The starting design is an 87-residue minibinder set against the helices of a bacterial four helix bundle protein.

Target: MSNDQWSAEQNVILAKSYAFAVRMLKLHKHLRMAQQEHIVSKQVVRSGTSFGANVEEAIGAISKADFSAKMSIAYKEARETSYWLRLLHDAEYLEARMFESLHNDCQELCRILFAILRGNGRA

Starting binder: DDDFFNDNPEDNYLVAKIFFFLARKSSKMKKEYGVTFDDLIDALDDKKLKKKYKNKFKKFLKKNGFSDKEIERFFRTLKKFGLFDDD

The two are predicted to dock like this:
């Protein structure tokens, strides 16, 4: 099946997911090494690196329902990542400049995923 | 010298690609080698778990079409990120 009509959006979300996953791995290092934070750092890296896998699986979905299910999981995990970033910042493990940079990326992903789900979820 | 934001796009792409692949294939990897994506996450900052699991991740990646060079580059890039460090 061709994904051409929304391939440009799929390419954008997938590329942004790749870049964000790397930023989460580097955040994990920062929290562990600079802040001595070892608990939330595992949660944020897990959710922040795994939602893109669900985006990638959705691109290869075998049905509209499969696509929606995969994107819904990706959206949930991106929102979870937003929560962890906010918690880390509120608990003073993540300074304002780093938080804003990472959280803005995360919110952009959440917005794109929501738009994709809204456009497809009428089924 | 800001390693946090110092990007090599090719290395970054490979790391993300392999992480997404391992996350997608976690059930298959568990059945075939007894390791999961969560095990990878746990091993990122734990030398004992890294030693226990690294070879299993390598074998799974090789079986699934990643070259020795790609696998070596993946782990070398993680080490550059301060993950999967040498003992």
């Amino acid at each position: 099946m061709s994904n051409d009509q929304w391939s440009a959006e799929q390419n954008v979300i997938l590329a942004k997911s790749y870049a964000f996953a790397v930023r989460m791995l580097k955040l994990h290092k920062h929290l562990r090494m600079a802040q001595q934070e070892h608990i939330v750092s595992k949660q944020v890296v897990r959710s922040g690196t795994s939602f893109g896998a669900n985006v990638e699986e959705a691109i290869g979905a075998i049905s509209k329902a499969d696509f929606s299910a995969k994107m819904s999981i990706a959206y949930k995990e991106a929102r979870e990542t937003s929560y962890w970033l906010r918690l880390l910042h509120d608990a003073e493990y993540l300074e304002a400049r780093m938080f804003e940079s990472l959280h803005n990326d995360c919110q952009e992903l959440c917005r794109i995923l929501f738009a994709i789900l809204r456009g497809n979820g009428r089924a | 010298d800001d390693d946090f934001f110092n990007d090599n796009p090719e290395d970054n792409y490979l790391v993300a690609k392999i992480f997404f692949f391992l996350a997608r294939k976690s059930s298959k990897m568990k059945k075939e080698y007894g390791v999961t994506f969560d095990d990878l996450i746990d091993a990122l900052d734990d030398k004992k778990l890294k030693k226990k699991y690294k070879n299993k991740f390598k074998k799974f990646l090789k079986k699934n079409g990643f070259s020795d060079k790609e696998i070596e580059r993946f782990f070398r890039t993680l080490k550059k990120f301060g993950l999967f460090d040498d003992d």

All structures and binding effects here are computed, and none is measured.

The binder's opening loop lays Phe4 against target Lys26, Leu27, His30, Met98 and Leu102. Its first helix places Phe20 among target Ser17, Tyr18, Ala21, Thr49, Gly52 and Ala53. Its second helix reaches target His28, Arg32, Val45 and Arg46, while its far end rests around target Leu25. Substitutions always refer to the binder, and each candidate is built on, and compared with, the best design so far.

## Candidate 1

Binder Ile41 touches target Val45 and Arg46, Asp45 meets target His28 and Arg32, and Leu83 rests on target Leu25. Is combining p.Ile41Leu, p.Asp45Ser and p.Leu83Val deleterious to modelled binding?

Yes, it is predicted to be deleterious. No reliable bound arrangement emerges, so contacts cannot explain the loss.

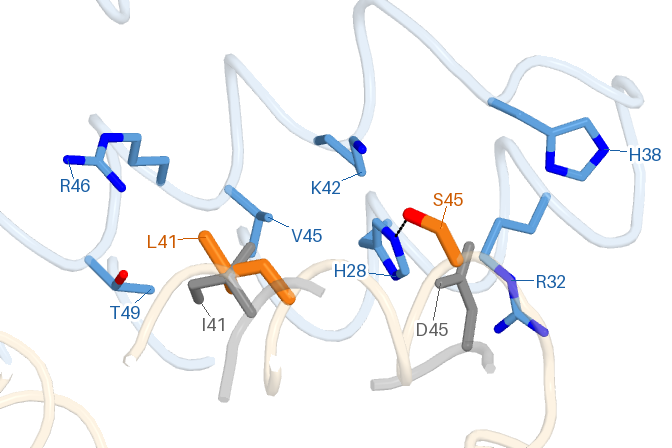
Binder p.Asp45Ser and p.Ile41Leu near target His28, Arg32 and Val45, with old side chains gray, new ones orange and target residues blue. In every panel, a dashed line is a polar contact in that particular model; a bond that most other predictions lack is treated as absent in the text.

## Candidate 2

Binder Phe4 covers the patch around target Leu27, and Asn12 touches target Val22. Binder Arg24 pairs with target Glu56, while Phe37 grazes target Arg46, Thr49 and Ser50. Are p.Phe4Arg, p.Asn12His, p.Arg24Ala and p.Phe37Leu expected to increase affinity?

No; a decrease is expected. The binder's placement is uncertain, though removing an aromatic contact and a salt bridge is plausibly costly.

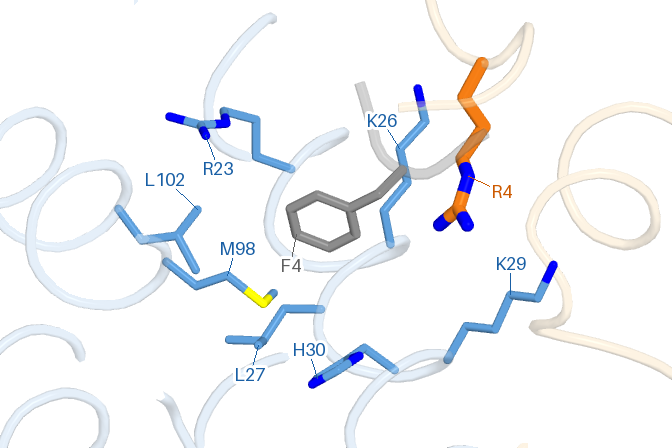
Binder p.Phe4Arg, overlaid on the earlier pose, near target Lys26, Leu27 and Met98.

## Candidate 3

Binder Ile41 lies against target Val45 and Arg46, and Gly82 makes a backbone hydrogen bond to target Arg32. If we introduce p.Ile41Leu and p.Gly82Leu, does computed binding go down?

Yes, predicted binding drops. There is no dependable structure to inspect, but leucine may resist a loop shape that flexible glycine allows.

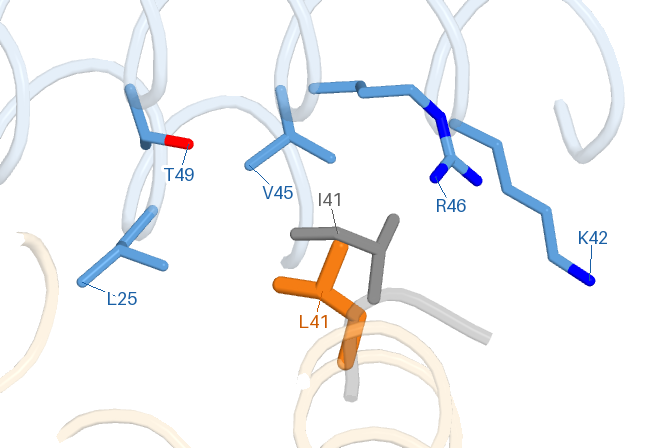
Binder p.Ile41Leu beside target Val45 and Arg46.

## Candidate 4

Binder Phe20 sits over target Ala21, Gly52 and their neighbours, Phe37 skims target Thr49, and Leu44 touches target His28. Would weaker binding be expected with p.Phe20Tyr, p.Phe37Leu and p.Leu44Ile?

Yes, weaker binding is predicted, and the starting design stays. The pose is unresolved; one possibility is that tyrosine's hydroxyl fits poorly into a close-packed site.

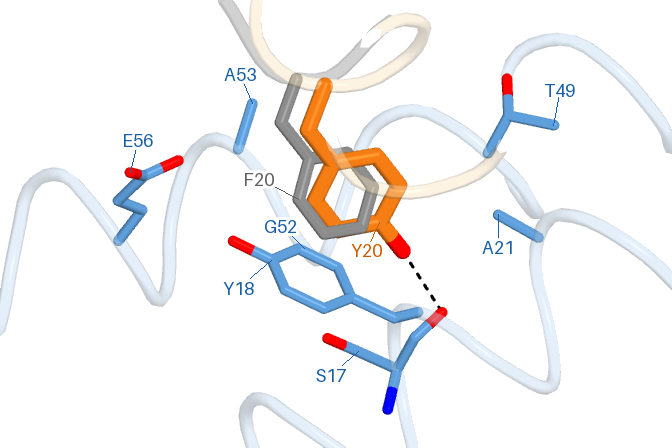
Binder p.Phe20Tyr among target Tyr18, Ala21, Gly52 and Ala53.

## Candidate 5

Beside binder Phe4 on its patch, Asp3 grazes target Lys26 and Phe5 leans on target Arg23. Binder Asp42 just reaches target Lys42. Imagine a version with p.Asp3Glu, p.Phe4Trp, p.Phe5Glu and p.Asp42Glu. How would its modelled affinity compare?

Higher affinity is predicted, and all four carry forward. Binder Trp4 occupies much the same patch, while Glu3 and Glu5 make little contact. Binder Glu42 forms a salt bridge with target Lys42, probably thanks to its longer reach. That bridge and the larger ring may both contribute.

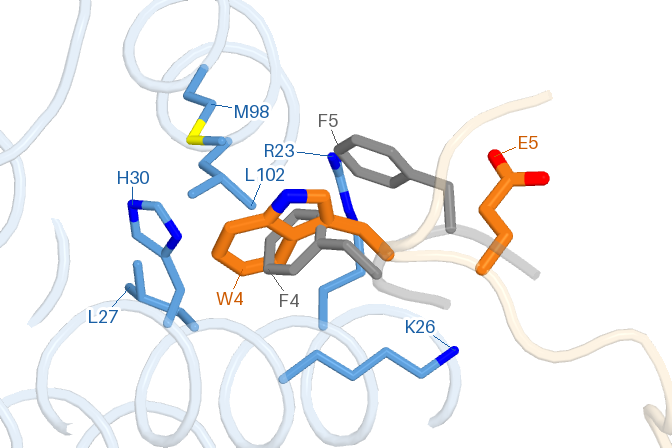
Binder p.Phe4Trp and p.Phe5Glu near target Arg23, Lys26, His30 and Met98.

## Candidate 6

Binder Glu5 brushes target Lys26, Phe19 contacts target Leu25 and Thr49, and Phe37 skims that same threonine. Do p.Glu5Phe, p.Phe19Tyr and p.Phe37Tyr hurt predicted binding?

Yes, they hurt modelled binding. Binder Phe5 gains packing and Tyr37 hydrogen-bonds to target Thr49, but binder residues 19 and 20 lose that threonine. Binder Lys50 also approaches the like-charged target Arg32. These costs may outweigh the additions.

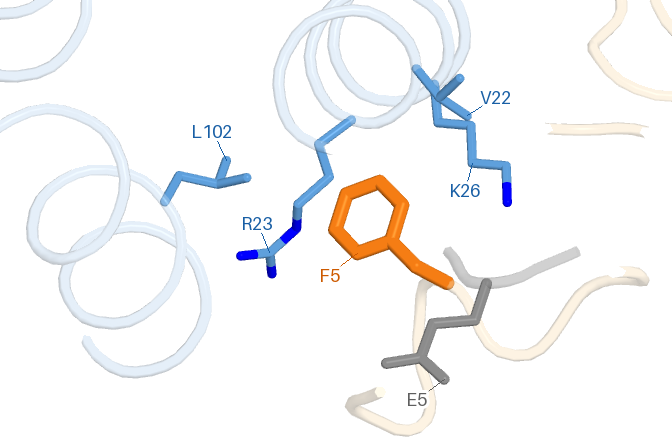
Binder p.Glu5Phe near target Arg23, Lys26 and Leu102.

## Candidate 7

Binder Ala23 scarcely meets target Ser50 and Ala53, and Leu83 touches target Leu25. Is pairing p.Ala23His with p.Leu83Phe deleterious?

No; it is predicted to be advantageous, and both are kept. Binder His23 presses against both neighbours and hydrogen-bonds to target Ser50, while Phe83 spans target Leu25 and Lys29. Either larger side chain may fill unused space, offsetting some packing lost elsewhere.

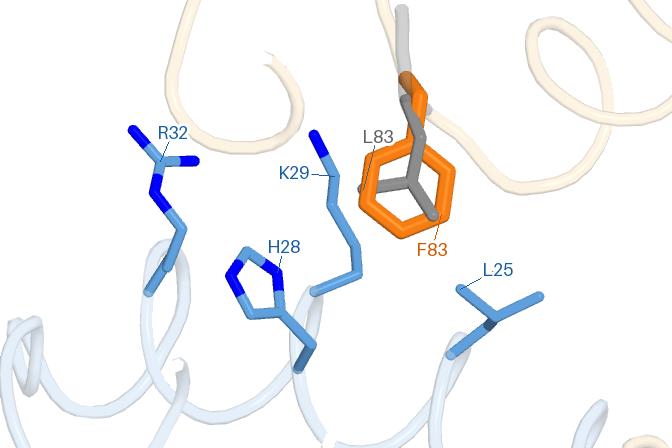
Binder p.Leu83Phe beside target Leu25, His28 and Lys29.

## Candidate 8

Binder Glu3 grazes target Lys26, Trp4 covers the adjoining patch, and Asp7 forms a salt bridge with that lysine. Are p.Glu3Asp, p.Trp4Phe and p.Asp7Leu expected to increase affinity?

No; a large decrease is expected. The binder cannot be placed reliably, so blaming the smaller ring or the missing charge remains conjecture.

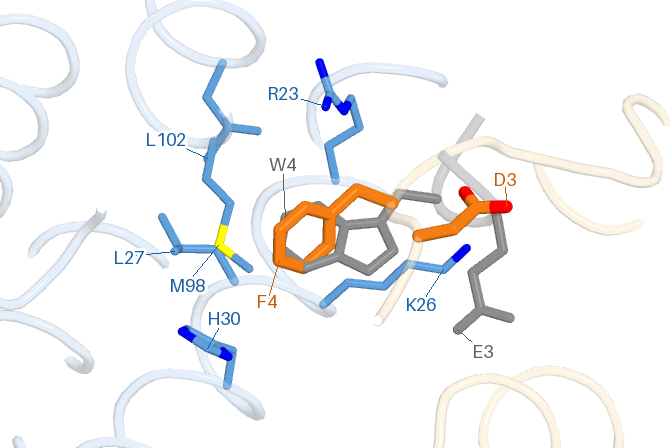
Binder p.Trp4Phe and p.Glu3Asp near target Arg23, Lys26 and Leu27.

## Candidate 9

Binder Trp4 contacts target Lys26, Leu27, His30, Met98 and Leu102, whereas Asn6 has no lasting partner. So if we introduce p.Trp4Phe and p.Asn6Pro, does predicted binding go down?

Yes, computed binding drops. Binder Phe4 keeps those neighbours and adds target Arg23, and Pro6 brushes target Lys26, but binder Asp45 loses a salt bridge to target Lys42. The smaller ring may cover the patch less effectively.

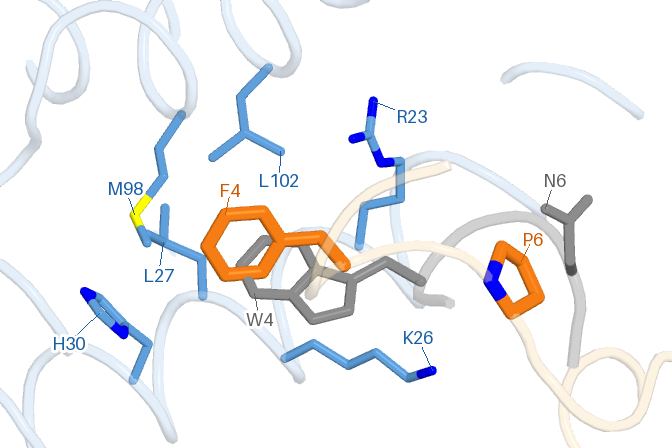
Binder p.Trp4Phe and p.Asn6Pro near target Lys26, His30 and Leu102.

## Candidate 10

Binder Asp2 has no stable contact, Lys17 grazes target Tyr18, and His23 engages target Ser50 and Ala53. Would weaker binding be expected with p.Asp2Trp, p.Lys17Ser and p.His23Ser?

No; better binding is predicted, and all three carry forward. Binder Trp2 settles on the hydrophobic patch, taking target Leu27, His30 and Met98 from binder Trp4. Binder Ser17 lies against target Tyr18, and Ser23 keeps the hydrogen bond to target Ser50. Burying the new ring may help, though its share is not isolated.

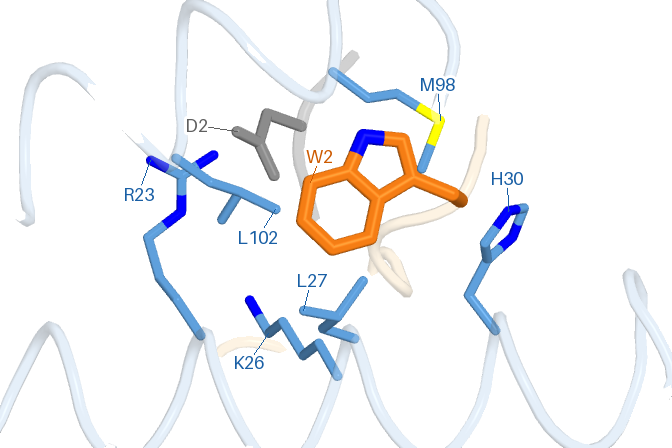
Binder p.Asp2Trp near target Leu27, His30 and Met98, with the old binder overlaid on the new pose.

## Candidate 11

Binder Asp7 now only brushes target Lys26, and Ser23 bonds to target Ser50. Imagine a version differing only by p.Asp7Leu and p.Ser23His. How would its computed affinity compare?

Much lower affinity is predicted. Binder Leu7 finds no steady partner, His23 touches target Ser50 without the hydrogen bond, and Trp2 loses target Lys26. Histidine was accommodated earlier, and p.Asp7Leu has now accompanied two large losses, which suggests that the acid matters.

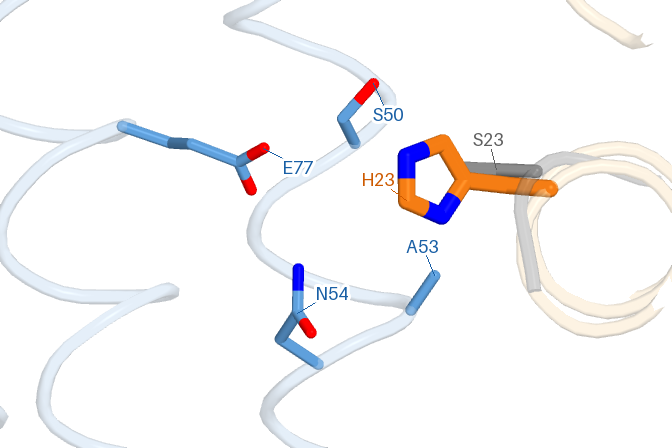
Binder p.Ser23His beside target Ser50, Ala53 and Asn54.

## Candidate 12

Binder Asn6 makes no persistent contact with the target. Does p.Asn6Pro alone hurt modelled binding?

No, it is predicted to help, and it is kept. Binder Pro6 also stays clear, but Trp2 trades target Lys26 and Leu27 for packing against target Arg97 and backbone hydrogen bonds to target Arg23 and Ser101. Proline restricts the backbone and may favor this loop arrangement. The loss in candidate 9 could reflect its accompanying p.Trp4Phe or the absence of binder Trp2.

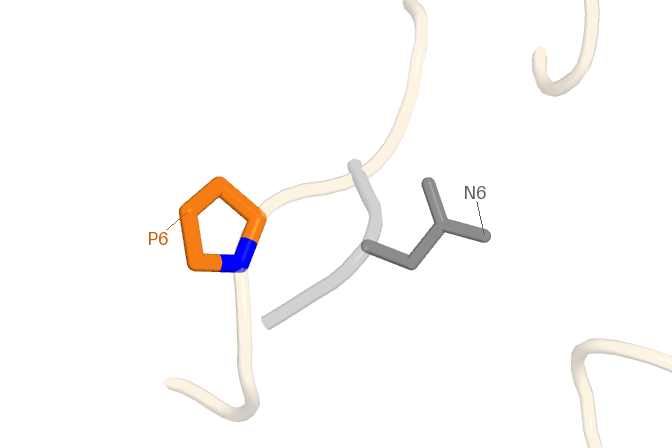
Binder p.Asn6Pro, with the old binder overlaid on the new pose and no target residue close enough to draw.

## Candidate 13

Binder Trp4 is back on the patch around target Leu27, and Phe20 covers target Ala21 and its neighbours. Binder Ser23 bonds to target Ser50, and Ile41 touches target Lys42, Val45 and Arg46. Is combining p.Trp4Ile, p.Phe20Leu, p.Ser23Pro and p.Ile41Leu deleterious?

Yes, it is predicted to be severely deleterious. The binder shifts: Ile4 and Pro23 lack stable contacts, Leu20 meets only target Glu56, and Leu41 retains only target Arg46. Losing two rings and putting proline in a helix could each contribute.

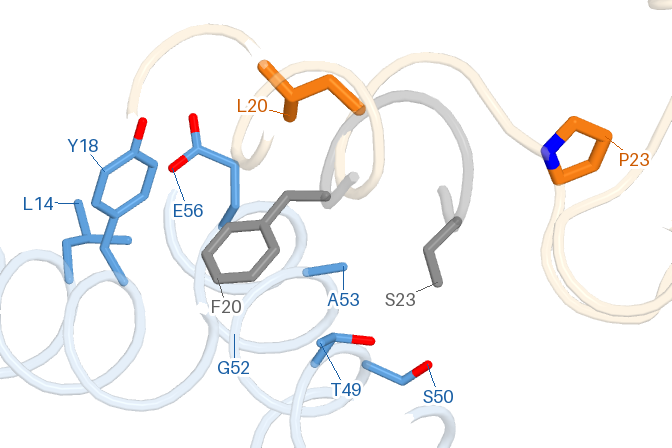
Binder p.Phe20Leu and p.Ser23Pro near target Tyr18, Ser50 and Glu56.

## Candidate 14

Binder Trp4 spans target Lys26, Leu27, His30, Met98 and Leu102. Is p.Trp4Phe by itself expected to increase affinity?

No; a decrease is expected. Binder Phe4 makes no lasting contact, and Trp2 loses its backbone hydrogen bonds and its contact with target Arg97. Phenylalanine occupied this patch in earlier designs, but tryptophan's broader ring seems to hold the present loop better.

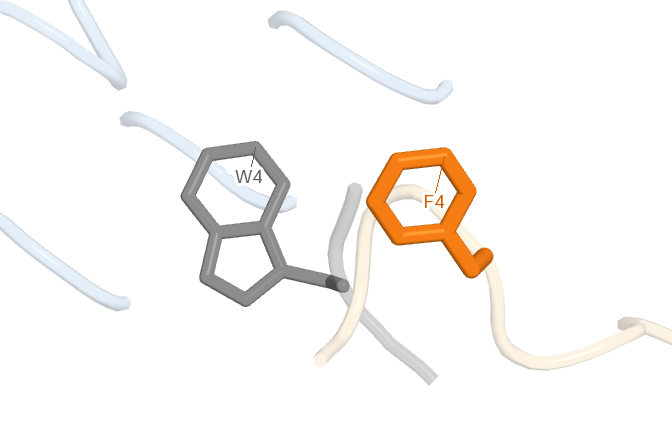
Binder p.Trp4Phe, with the old binder overlaid on the new pose and no target residue within drawing range.

## Candidate 15

Binder Phe20 nestles among target Ser17, Tyr18, Ala21, Thr49, Gly52 and Ala53. If we introduce p.Phe20Pro, does computed binding go down?

Yes, predicted binding drops sharply. Binder Pro20 reaches only target Ala53, and Ser23 loses its bond to target Ser50. Proline probably leaves the hollow unfilled and, lacking a backbone NH, may also distort the helix.

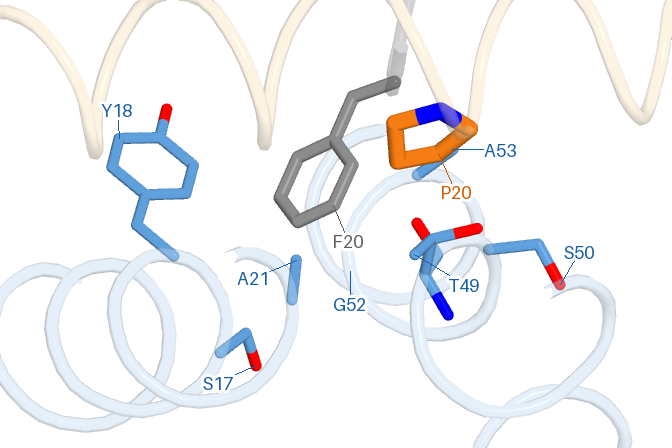
Binder p.Phe20Pro among target Tyr18, Ala21, Thr49 and Ala53.

## Candidate 16

Binder Glu5 now makes a backbone hydrogen bond to target Lys26. Would the p.Glu5Lys variant be expected to bind less well?

Yes, far weaker binding is predicted. Binder Lys5 merely grazes that lysine, and Trp2 loses its backbone hydrogen bonds and its contact with target Leu102. A positive charge near target Arg23 and Lys26 probably unsettles the loop through repulsion.

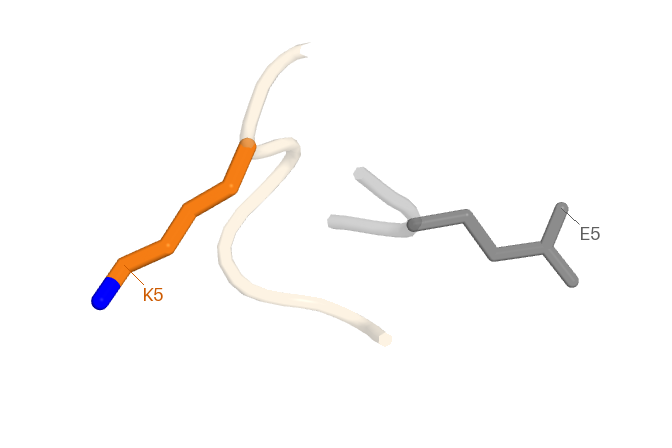
Binder p.Glu5Lys, with the old binder overlaid on the new pose and no target residue near enough to show.

## Candidate 17

Binder Trp2 lies along target Arg97, Met98, Ser101 and Leu102, and Tyr13 touches target Tyr18. Binder Glu42 pairs with target Lys42, and Phe81 meets target Val22 and Lys26. Do p.Trp2Leu, p.Tyr13Lys, p.Glu42Asp and p.Phe81Asn hurt predicted binding?

Yes, they hurt computed binding. Binder Leu2 displaces Trp4 from much of its patch, and Asn81 turns to hydrogen-bond with target Lys29. Binder Lys13 and Asp42 keep the old partners. Reduced aromatic packing is a plausible cause.

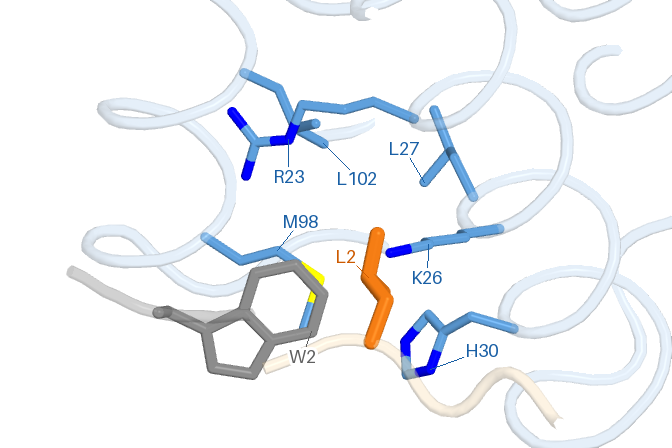
Binder p.Trp2Leu near target Leu27, His30 and Met98, with the old binder overlaid on the new pose.

## Candidate 18

Binder Asp38 skims target Arg46, Glu42 pairs with target Lys42, and Phe83 covers target Leu25, His28 and Lys29. Imagine a version with p.Asp38Ser, p.Glu42Asp and p.Phe83His. How would its modelled affinity compare?

Lower affinity is predicted. Binder Asp42 keeps the salt bridge, but Ser38 has no steady partner and His83 only brushes target Arg32. Hydrogen bonds to target Arg32, His38 and Ser50 also disappear. The more polar histidine may suit the surface around target Leu25 poorly.

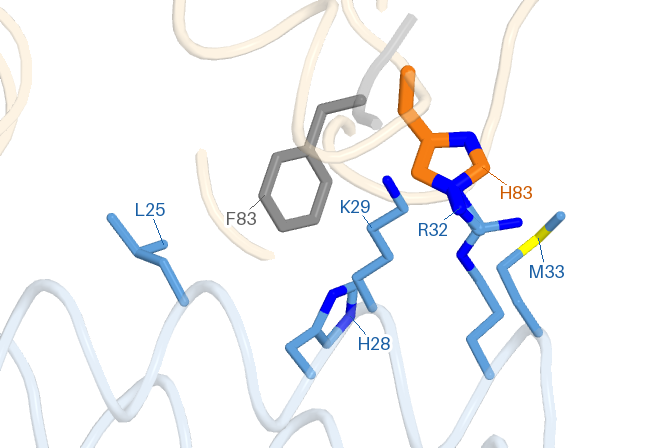
Binder p.Phe83His near target Leu25, His28, Lys29 and Arg32.

## What the predictions favor

The best design overall is candidate 12, predicted to bind far better than the start, with a confidently modelled interface. It carries p.Asp2Trp, p.Asp3Glu, p.Phe4Trp, p.Phe5Glu, p.Asn6Pro, p.Lys17Ser, p.Ala23Ser, p.Asp42Glu and p.Leu83Phe.

Final binder: DWEWEPDNPEDNYLVASIFFFLSRKSSKMKKEYGVTFDDLIEALDDKKLKKKYKNKFKKFLKKNGFSDKEIERFFRTLKKFGFFDDD

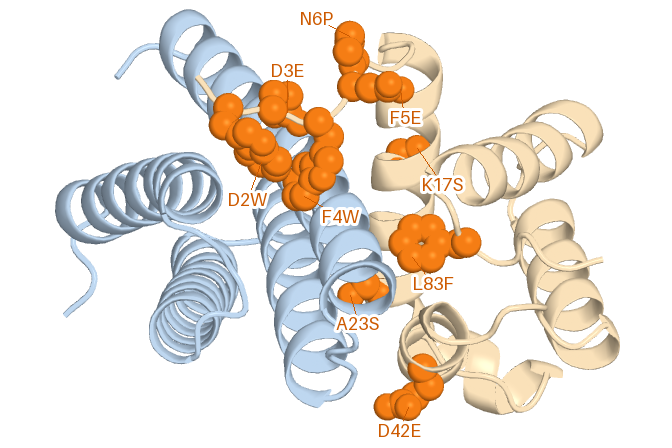
The whole final complex, with the target pale blue, the binder pale orange and side chains that differ from the start as orange spheres.

The predictions favor an aromatic, acidic opening loop. Binder Trp2 and Trp4 cover the surface around target Leu27, Met98 and Leu102, binder Pro6 probably sets the loop's shape, and acids at positions 3, 5 and 7 complement target Arg23 and Lys26. In the binder's first helix, Phe20 fills the hollow around target Ala21 and Gly52. Single substitutions support the choices at positions 4, 5, 6 and 20.

On the less direct evidence of grouped substitutions, the predictions also favor a hydrogen-bonding side chain at binder position 23 for target Ser50, Arg24 for target Glu56, Ile41 for target Val45, Glu42 for target Lys42, and phenylalanines at 81 and 83 along the helix bearing target Leu25. They argue against shrinking the aromatic anchors or making them polar, putting a positive charge at binder position 5, removing the acid at 7, and placing proline in the first helix.